The target was a 2Fe-2S iron-sulfur cluster binding domain-containing protein from a Saprospiraceae bacterium.

Target sequence: MEWLTVYIRDKNQIDHAIQIPNEASYSLMELLKASELPILGTCGGMALCASCHIYVHSENILPGMKDAEELLLDSLVNSQTNSRLSCQIPVGDYLDQLIIEIADQ

Starting nanobody, numbered sequentially along its chain: QVQLVESGGGLVQAGGSLRLSCAASRSISTILIMGWYRQAPGKQRELVADITNSGSTRYADSVKGRFTIARDNAKNTAYLQMNSLKPEDTAVYYCNAFDRDRLGESLWGQGTQVTVSS

Here is the predicted structure of the unmutated complex.
Amino acid sequence: MEWLTVYIRDKNQIDHAIQIPNEASYSLMELLKASELPILGTCGGMALCASCHIYVHSENILPGMKDAEELLLDSLVNSQTNSRLSCQIPVGDYLDQLIIEIADQ
Amino acid sequence: QVQLVESGGGLVQAGGSLRLSCAASRSISTILIMGWYRQAPGKQRELVADITNSGSTRYADSVKGRFTIARDNAKNTAYLQMNSLKPEDTAVYYCNAFDRDRLGESLWGQGTQVTVSS
């Protein structure tokens, strides 16, 4: 089984690394939730709320945003050009060495 | 283990400039993000600017166009150039680092006071 490393700054400014399986049936949010880090909201992974909002700091090339993700992010006061919704990012090879920060609500 | 030491704060008149330095006690090659946060009395600590190991930068809206962050790996130091200072920039400025070798921690400097008089 291939494993990927993701670096995470949580809501309390504590820095973590997690190992995630390279399994495309999961989203990044689902694996972050499984890691027991204090990072998840209440949206259930449907990309319809801001609780899975992250900032992507590394240069990884991620799958593009769909219209619903873009519209939601545009509505957020704390959204930045590097904002994504982690529930909208499937697991894949492109996540290895990803550096993210959990956005504050 | 790494320690972060800020310097360059002080008292300055509105419209003036200051340059903050954050010196690390060792190589910053493992530091993924360096940056500054600030805290004014009675307020929560807020991001001012940060810079990644690849050179990507982020600025608070209130400082865009006036502040510039840079990182010098050879000197193990990050810099914050603060121009056109305003009284609302008055705060304690804290250096912060995301070091992949210090996981499970929050790495902060001791803070340096910046006071902007009108």

All structures and binding effects described here were computed, and none was measured.

## Mutant 1: Ile33→Leu and Arg100→Lys

The binder's Ile33, in CDR1, rested against target His57, while Arg100, in CDR3, lay against target Tyr7. Replacing them with leucine and lysine was predicted to improve binding, and this mutant became the current lead. Both new side chains kept the same partners, although binder Tyr37 lost a hydrogen bond to target Gln13. These contacts did not explain the gain, and neither replacement could be credited alone.

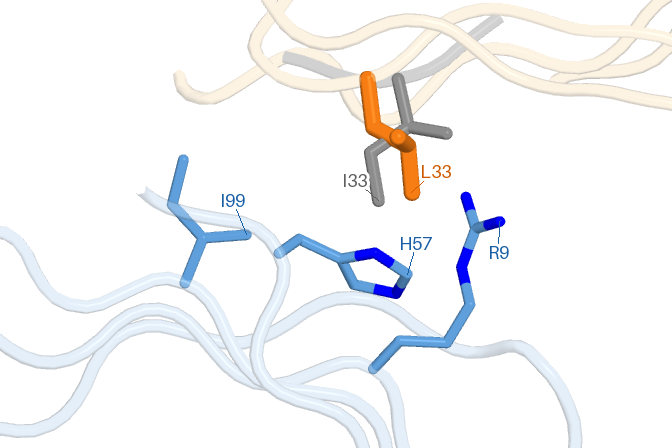
Ile33→Leu near target Arg9, His57 and Ile99, with the old side chain in gray, the new one in orange and target residues in blue. Dashes in these pictures mark polar contacts in a single prediction; a bond that most other predictions lack is treated as absent in the text.

## Mutant 2: Phe98→Leu

Phe98, in CDR3, nestled against the target's Tyr7, Ile8, Arg9 and Asp15. With leucine there, the modelled interaction got much weaker, and the binder could not be placed reliably. Leucine is hydrophobic too, but probably could not cover this strand surface as a broad, flat ring did.

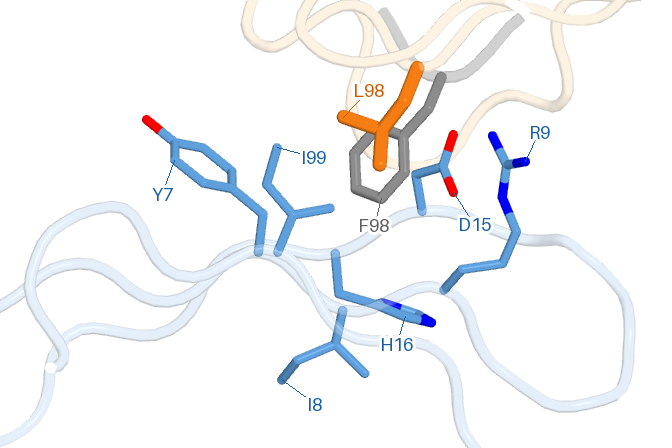
Phe98→Leu with target Tyr7, Ile8, Arg9 and Asp15.

## Mutant 3: Leu33→Phe

The current lead's Leu33 touched target His57. Phenylalanine in its place was computed to be strongly unfavorable. No dependable arrangement of the complex emerged, perhaps because a rigid ring needed more room than either leucine or isoleucine.

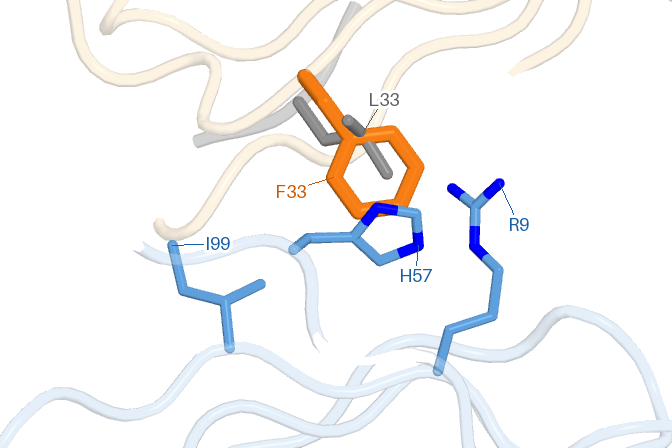
Leu33→Phe beside target Arg9, His57 and Ile99.

## Mutant 4: Leu33→Ser

The same leucine next to target His57 was exchanged for small, polar serine. This mutant ranked far lower, and its position on the target was uncertain. With both a larger and a smaller residue faring poorly, the site appeared to need a medium-sized aliphatic side chain.

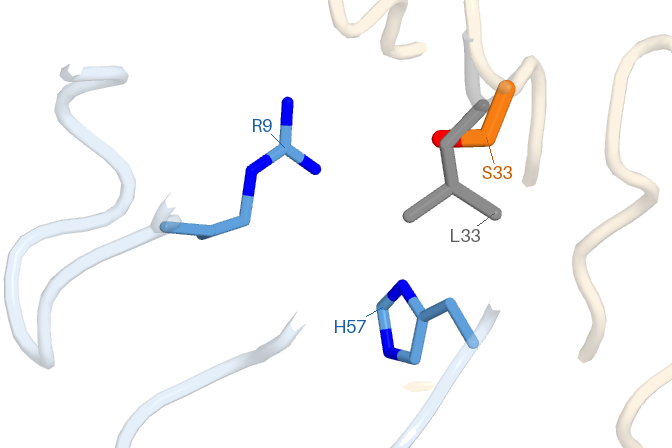
Leu33→Ser beside target Arg9 and His57.

## Mutant 5: Ser106→Thr

Ser106, in CDR3, made a hydrogen bond to the backbone of target Gln13. Threonine was expected to reduce affinity. It only grazed target Asn12, Gln13 and Ile14, and the backbone hydrogen bond between binder Glu105 and target Asp15 also disappeared. The extra methyl group may have disturbed the close alignment of the two chains.

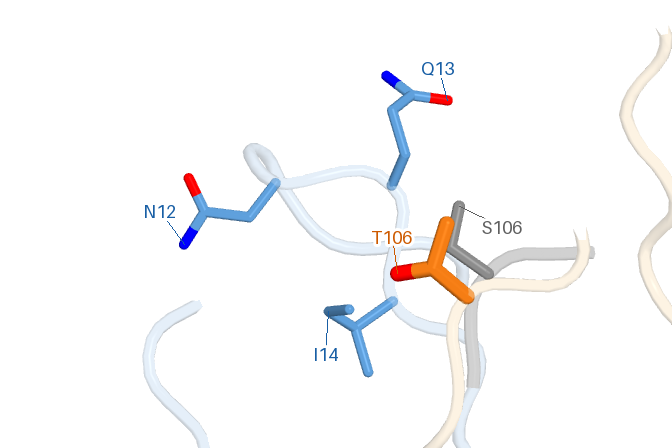
Ser106→Thr with target Asn12, Gln13 and Ile14.

## Mutant 6: Arg58→Val

Arg58, in CDR2, formed a salt bridge with target Glu101 and a hydrogen bond to target Gln80. Its replacement with valine was computed to be favorable, and the mutant took over as the current lead.

Val58 settled against target His57. Binder Tyr37 gained hydrogen bonds to target Arg9 and Glu101, while binder Asp50 bonded to His57 and no longer sat near the like charge of Glu101. Contacts of binder Leu32 with target Ile99 and binder Thr52 with His57 were lost. Removing the long arginine seemingly allowed a rearrangement worth more than its salt bridge.

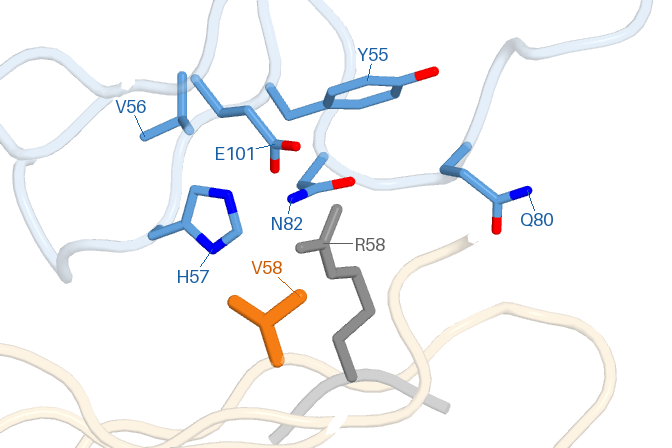
Arg58→Val among target His57, Gln80 and Glu101.

## Mutant 7: Phe98→Tyr

The binder's Phe98 now touched target Ile99 as well as Tyr7, Ile8, Arg9 and Asp15. Adding a hydroxyl to its ring was predicted to impair binding severely. Tyr98 reached the backbone of target His16 with a hydrogen bond and stayed against Tyr7 and Asp15, but lost Ile8, Arg9 and Ile99. Accommodating the hydroxyl probably pulled the ring out of a snug seat.

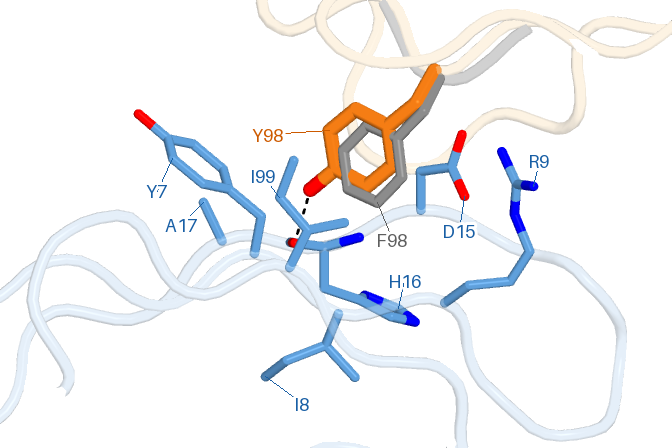
Phe98→Tyr with target Tyr7, Ile8, Arg9, Asp15, His16 and Ile99.

## Mutant 8: Ser56→Asp and Ser106→Lys

Ser56, in CDR2, lay against target Glu59, and Ser106 bonded to the backbone of target Gln13. With aspartate and lysine at these respective positions, the mutant ranked far below the current lead. It had no reliable binding geometry. Aspartate could have repelled Glu59, and lysine could have crowded the backbone contact, but the two effects were not separable.

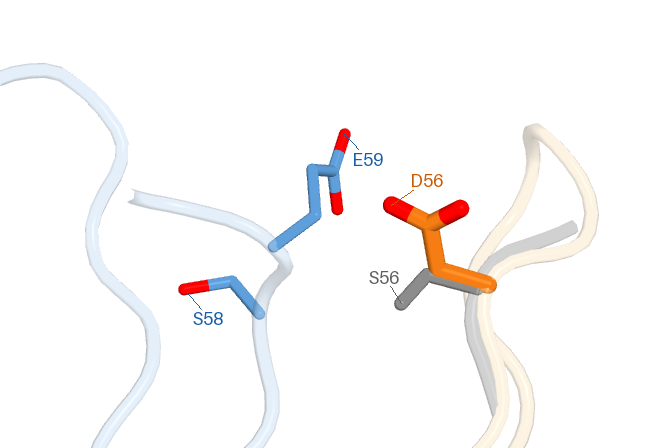
Ser56→Asp near target Ser58 and Glu59, with the mutant laid onto the earlier design's pose.

## Mutant 9: Ser56→Thr

The binder's Ser56, in contact with target Glu59, was next replaced with threonine alone. The modelled interaction was essentially unchanged, and serine stayed. Thr56 kept the contact and added a hydrogen bond to Glu59, which may have gained little over bonding to water.

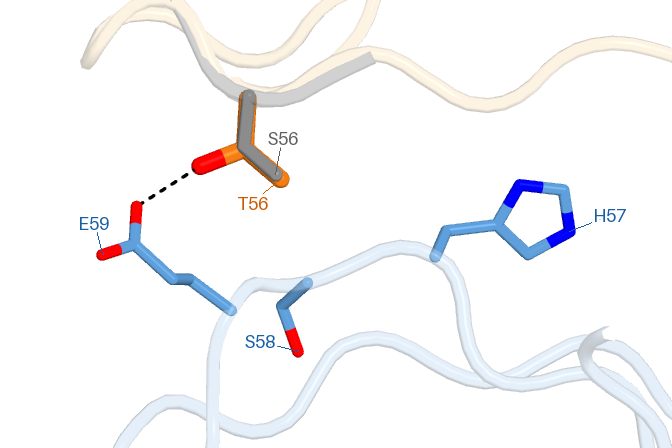
Ser56→Thr with target His57, Ser58 and Glu59.

## Mutant 10: Ser56→Phe

Phenylalanine was then placed at binder position 56, where serine had touched only target Glu59. The replacement was expected to enhance affinity and was carried forward in the current lead. The ring spread across target His57, Ser58 and Glu59. Covering more of this loop apparently mattered more than offering it a hydrogen bond.

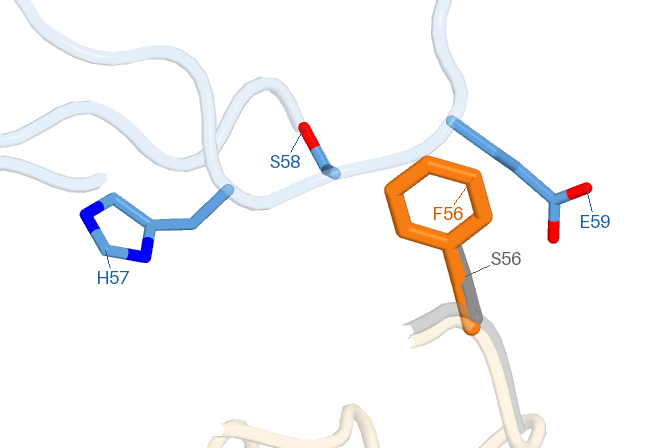
Ser56→Phe with target His57, Ser58 and Glu59.

## Mutant 11: Leu33→Gly and Phe98→Leu

This mutant trimmed both Leu33, which met target His57, and Phe98, which met the target patch around Tyr7 and Arg9. The pair was computed to be highly unfavorable, leaving the binder's placement unresolved. Leucine at position 98 had been very costly by itself in an earlier lead, so the contribution of glycine remained unknown.

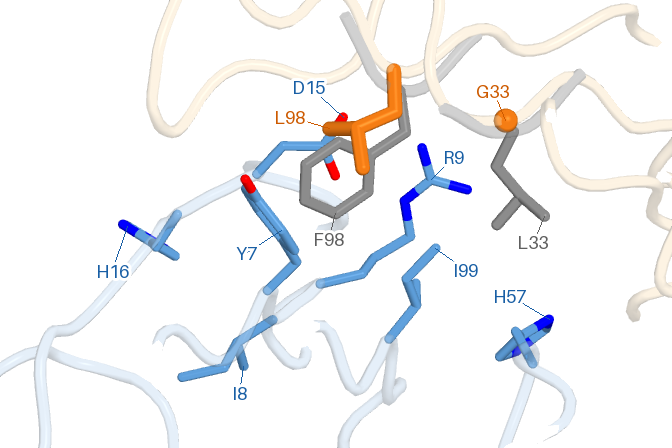
Phe98→Leu and Leu33→Gly near target Tyr7, Arg9 and His57, with the mutant laid onto the earlier design's pose.

## Mutant 12: Ser106→Arg

Arginine replaced the binder serine that bonded to the backbone of target Gln13. The modelled interaction became far weaker. The binder adopted a different orientation, in which Arg106 merely brushed target Ile99. As with threonine, the likely difficulty was that the original site left little room beyond a serine.

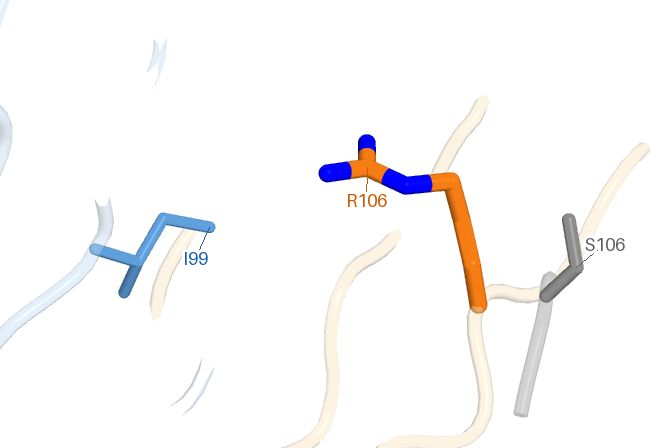
Ser106→Arg near target Ile99, with the old binder laid onto the new pose.

## Mutant 13: Asp50→Ser and Phe98→Gly

Asp50, in CDR2, leaned against target His57 and hydrogen-bonded to it, while Phe98 covered the patch around target Tyr7 and Arg9. Shortening them to serine and glycine was predicted to impair binding greatly. No trustworthy complex was obtained. Losing the ring could plausibly account for this, leaving the importance of Asp50 unsettled.

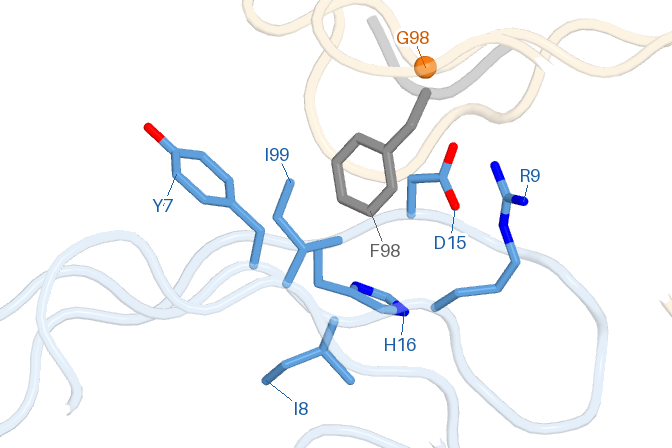
Phe98→Gly near target Tyr7, Arg9, Asp15 and Ile99, with the mutant laid onto the earlier design's pose.

## Mutant 14: Asn96→Glu

Asn96, at the base of CDR3, hydrogen-bonded to target Arg9. Glutamate at this position was expected to reduce affinity sharply, and the binder's location became uncertain. Although it might have paired with the arginine, the longer, charged side chain may have fitted poorly or been repelled by target Asp15.

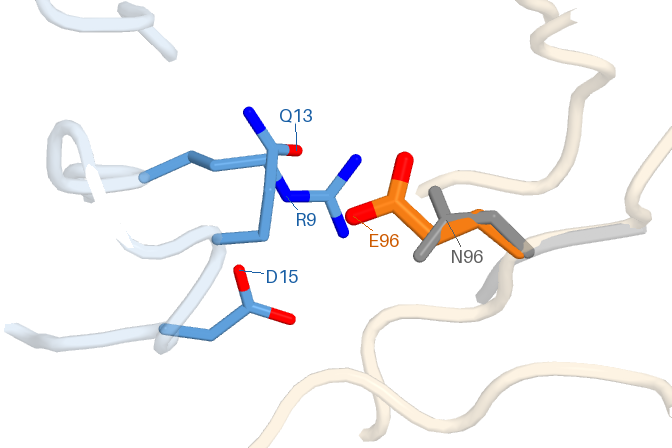
Asn96→Glu near target Arg9, Gln13 and Asp15, with the mutant laid onto the earlier design's pose.

## Mutant 15: Phe56→Tyr

The binder's Phe56 lay across target His57, Ser58 and Glu59. With tyrosine instead, the mutant ranked about level with the current lead, which kept phenylalanine. Tyr56 touched the same residues, suggesting that the ring did the work and that this site, unlike position 98, had room for a hydroxyl.

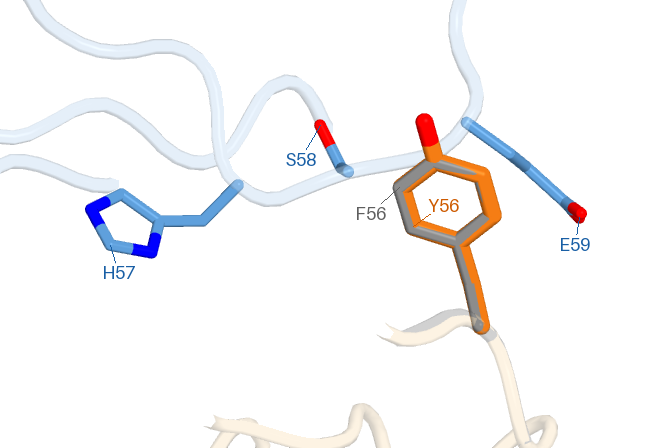
Phe56→Tyr with target His57, Ser58 and Glu59.

## Mutant 16: Leu33→Ser and Phe98→Arg

Serine replaced the binder leucine beside target His57, and arginine replaced the ring lying against target Tyr7, Arg9 and their neighbors. The mutant ranked much lower, without a credible docking arrangement. Arg98 may have been repelled by Arg9, but Leu33→Ser had already carried a large penalty alone, so arginine's share was unclear.

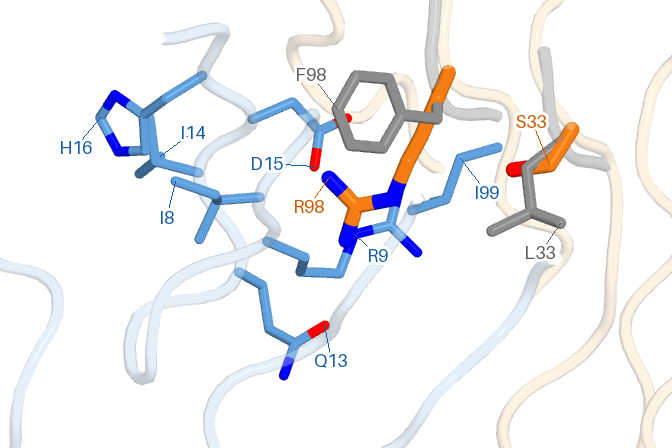
Phe98→Arg and Leu33→Ser near target Arg9, Asp15 and Ile99, with the mutant laid onto the earlier design's pose.

## Mutant 17: Phe98→Trp

The binder's Phe98, touching target Tyr7, Ile8, Arg9, Asp15 and Ile99, was enlarged to tryptophan. This was computed to be very unfavorable. Trp98 retained all those partners, but binder Leu103 lost contact with target His16, and binder Glu105 lost its backbone hydrogen bond to Asp15. The larger ring probably pushed the neighboring stretch of CDR3 away from the target strand.

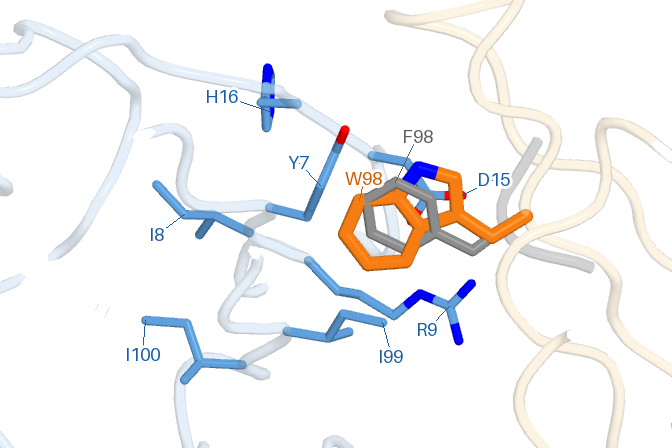
Phe98→Trp with target Tyr7, Ile8, Arg9, Asp15, His16 and Ile99.

## The resulting design

Mutant 10 was the best overall, combining Ile33→Leu, Ser56→Phe, Arg58→Val and Arg100→Lys. It ranked far higher than the starting nanobody, and its interface was predicted with confidence.

Final sequence: QVQLVESGGGLVQAGGSLRLSCAASRSISTILLMGWYRQAPGKQRELVADITNSGFTVYADSVKGRFTIARDNAKNTAYLQMNSLKPEDTAVYYCNAFDKDRLGESLWGQGTQVTVSS

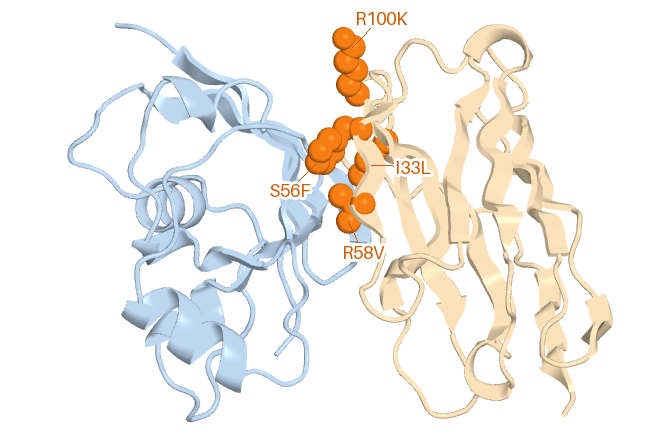
The final complex, with the target in pale blue, the binder in pale orange and side chains that differ from the start as orange spheres.

Against the target's strands, the predictions favored a closely fitted CDR3. Phenylalanine suited binder position 98, where smaller, larger and hydroxyl-bearing replacements all fared much worse. Neutral Asn96 bonded to target Arg9, and small Ser106 to the backbone of target Gln13. Between them, the backbones of binder Gly104 and Glu105 paired with target Asp15.

Around target His57, the predictions favored medium-sized aliphatic leucine at binder position 33, compact valine at 58, and phenylalanine or tyrosine at 56 to cover the loop through Glu59. Binder Asp50 bonded to His57, framework Tyr37 to target Arg9 and Glu101, and framework Asp61 to target Gln80 and Thr81, although none was tested alone.

The predictions argued against changing the ring at 98, placing serine or phenylalanine at 33, glutamate at 96, or added bulk at 106. They also gave little reason to pursue an individual hydrogen bond or salt bridge at the expense of the surrounding fit.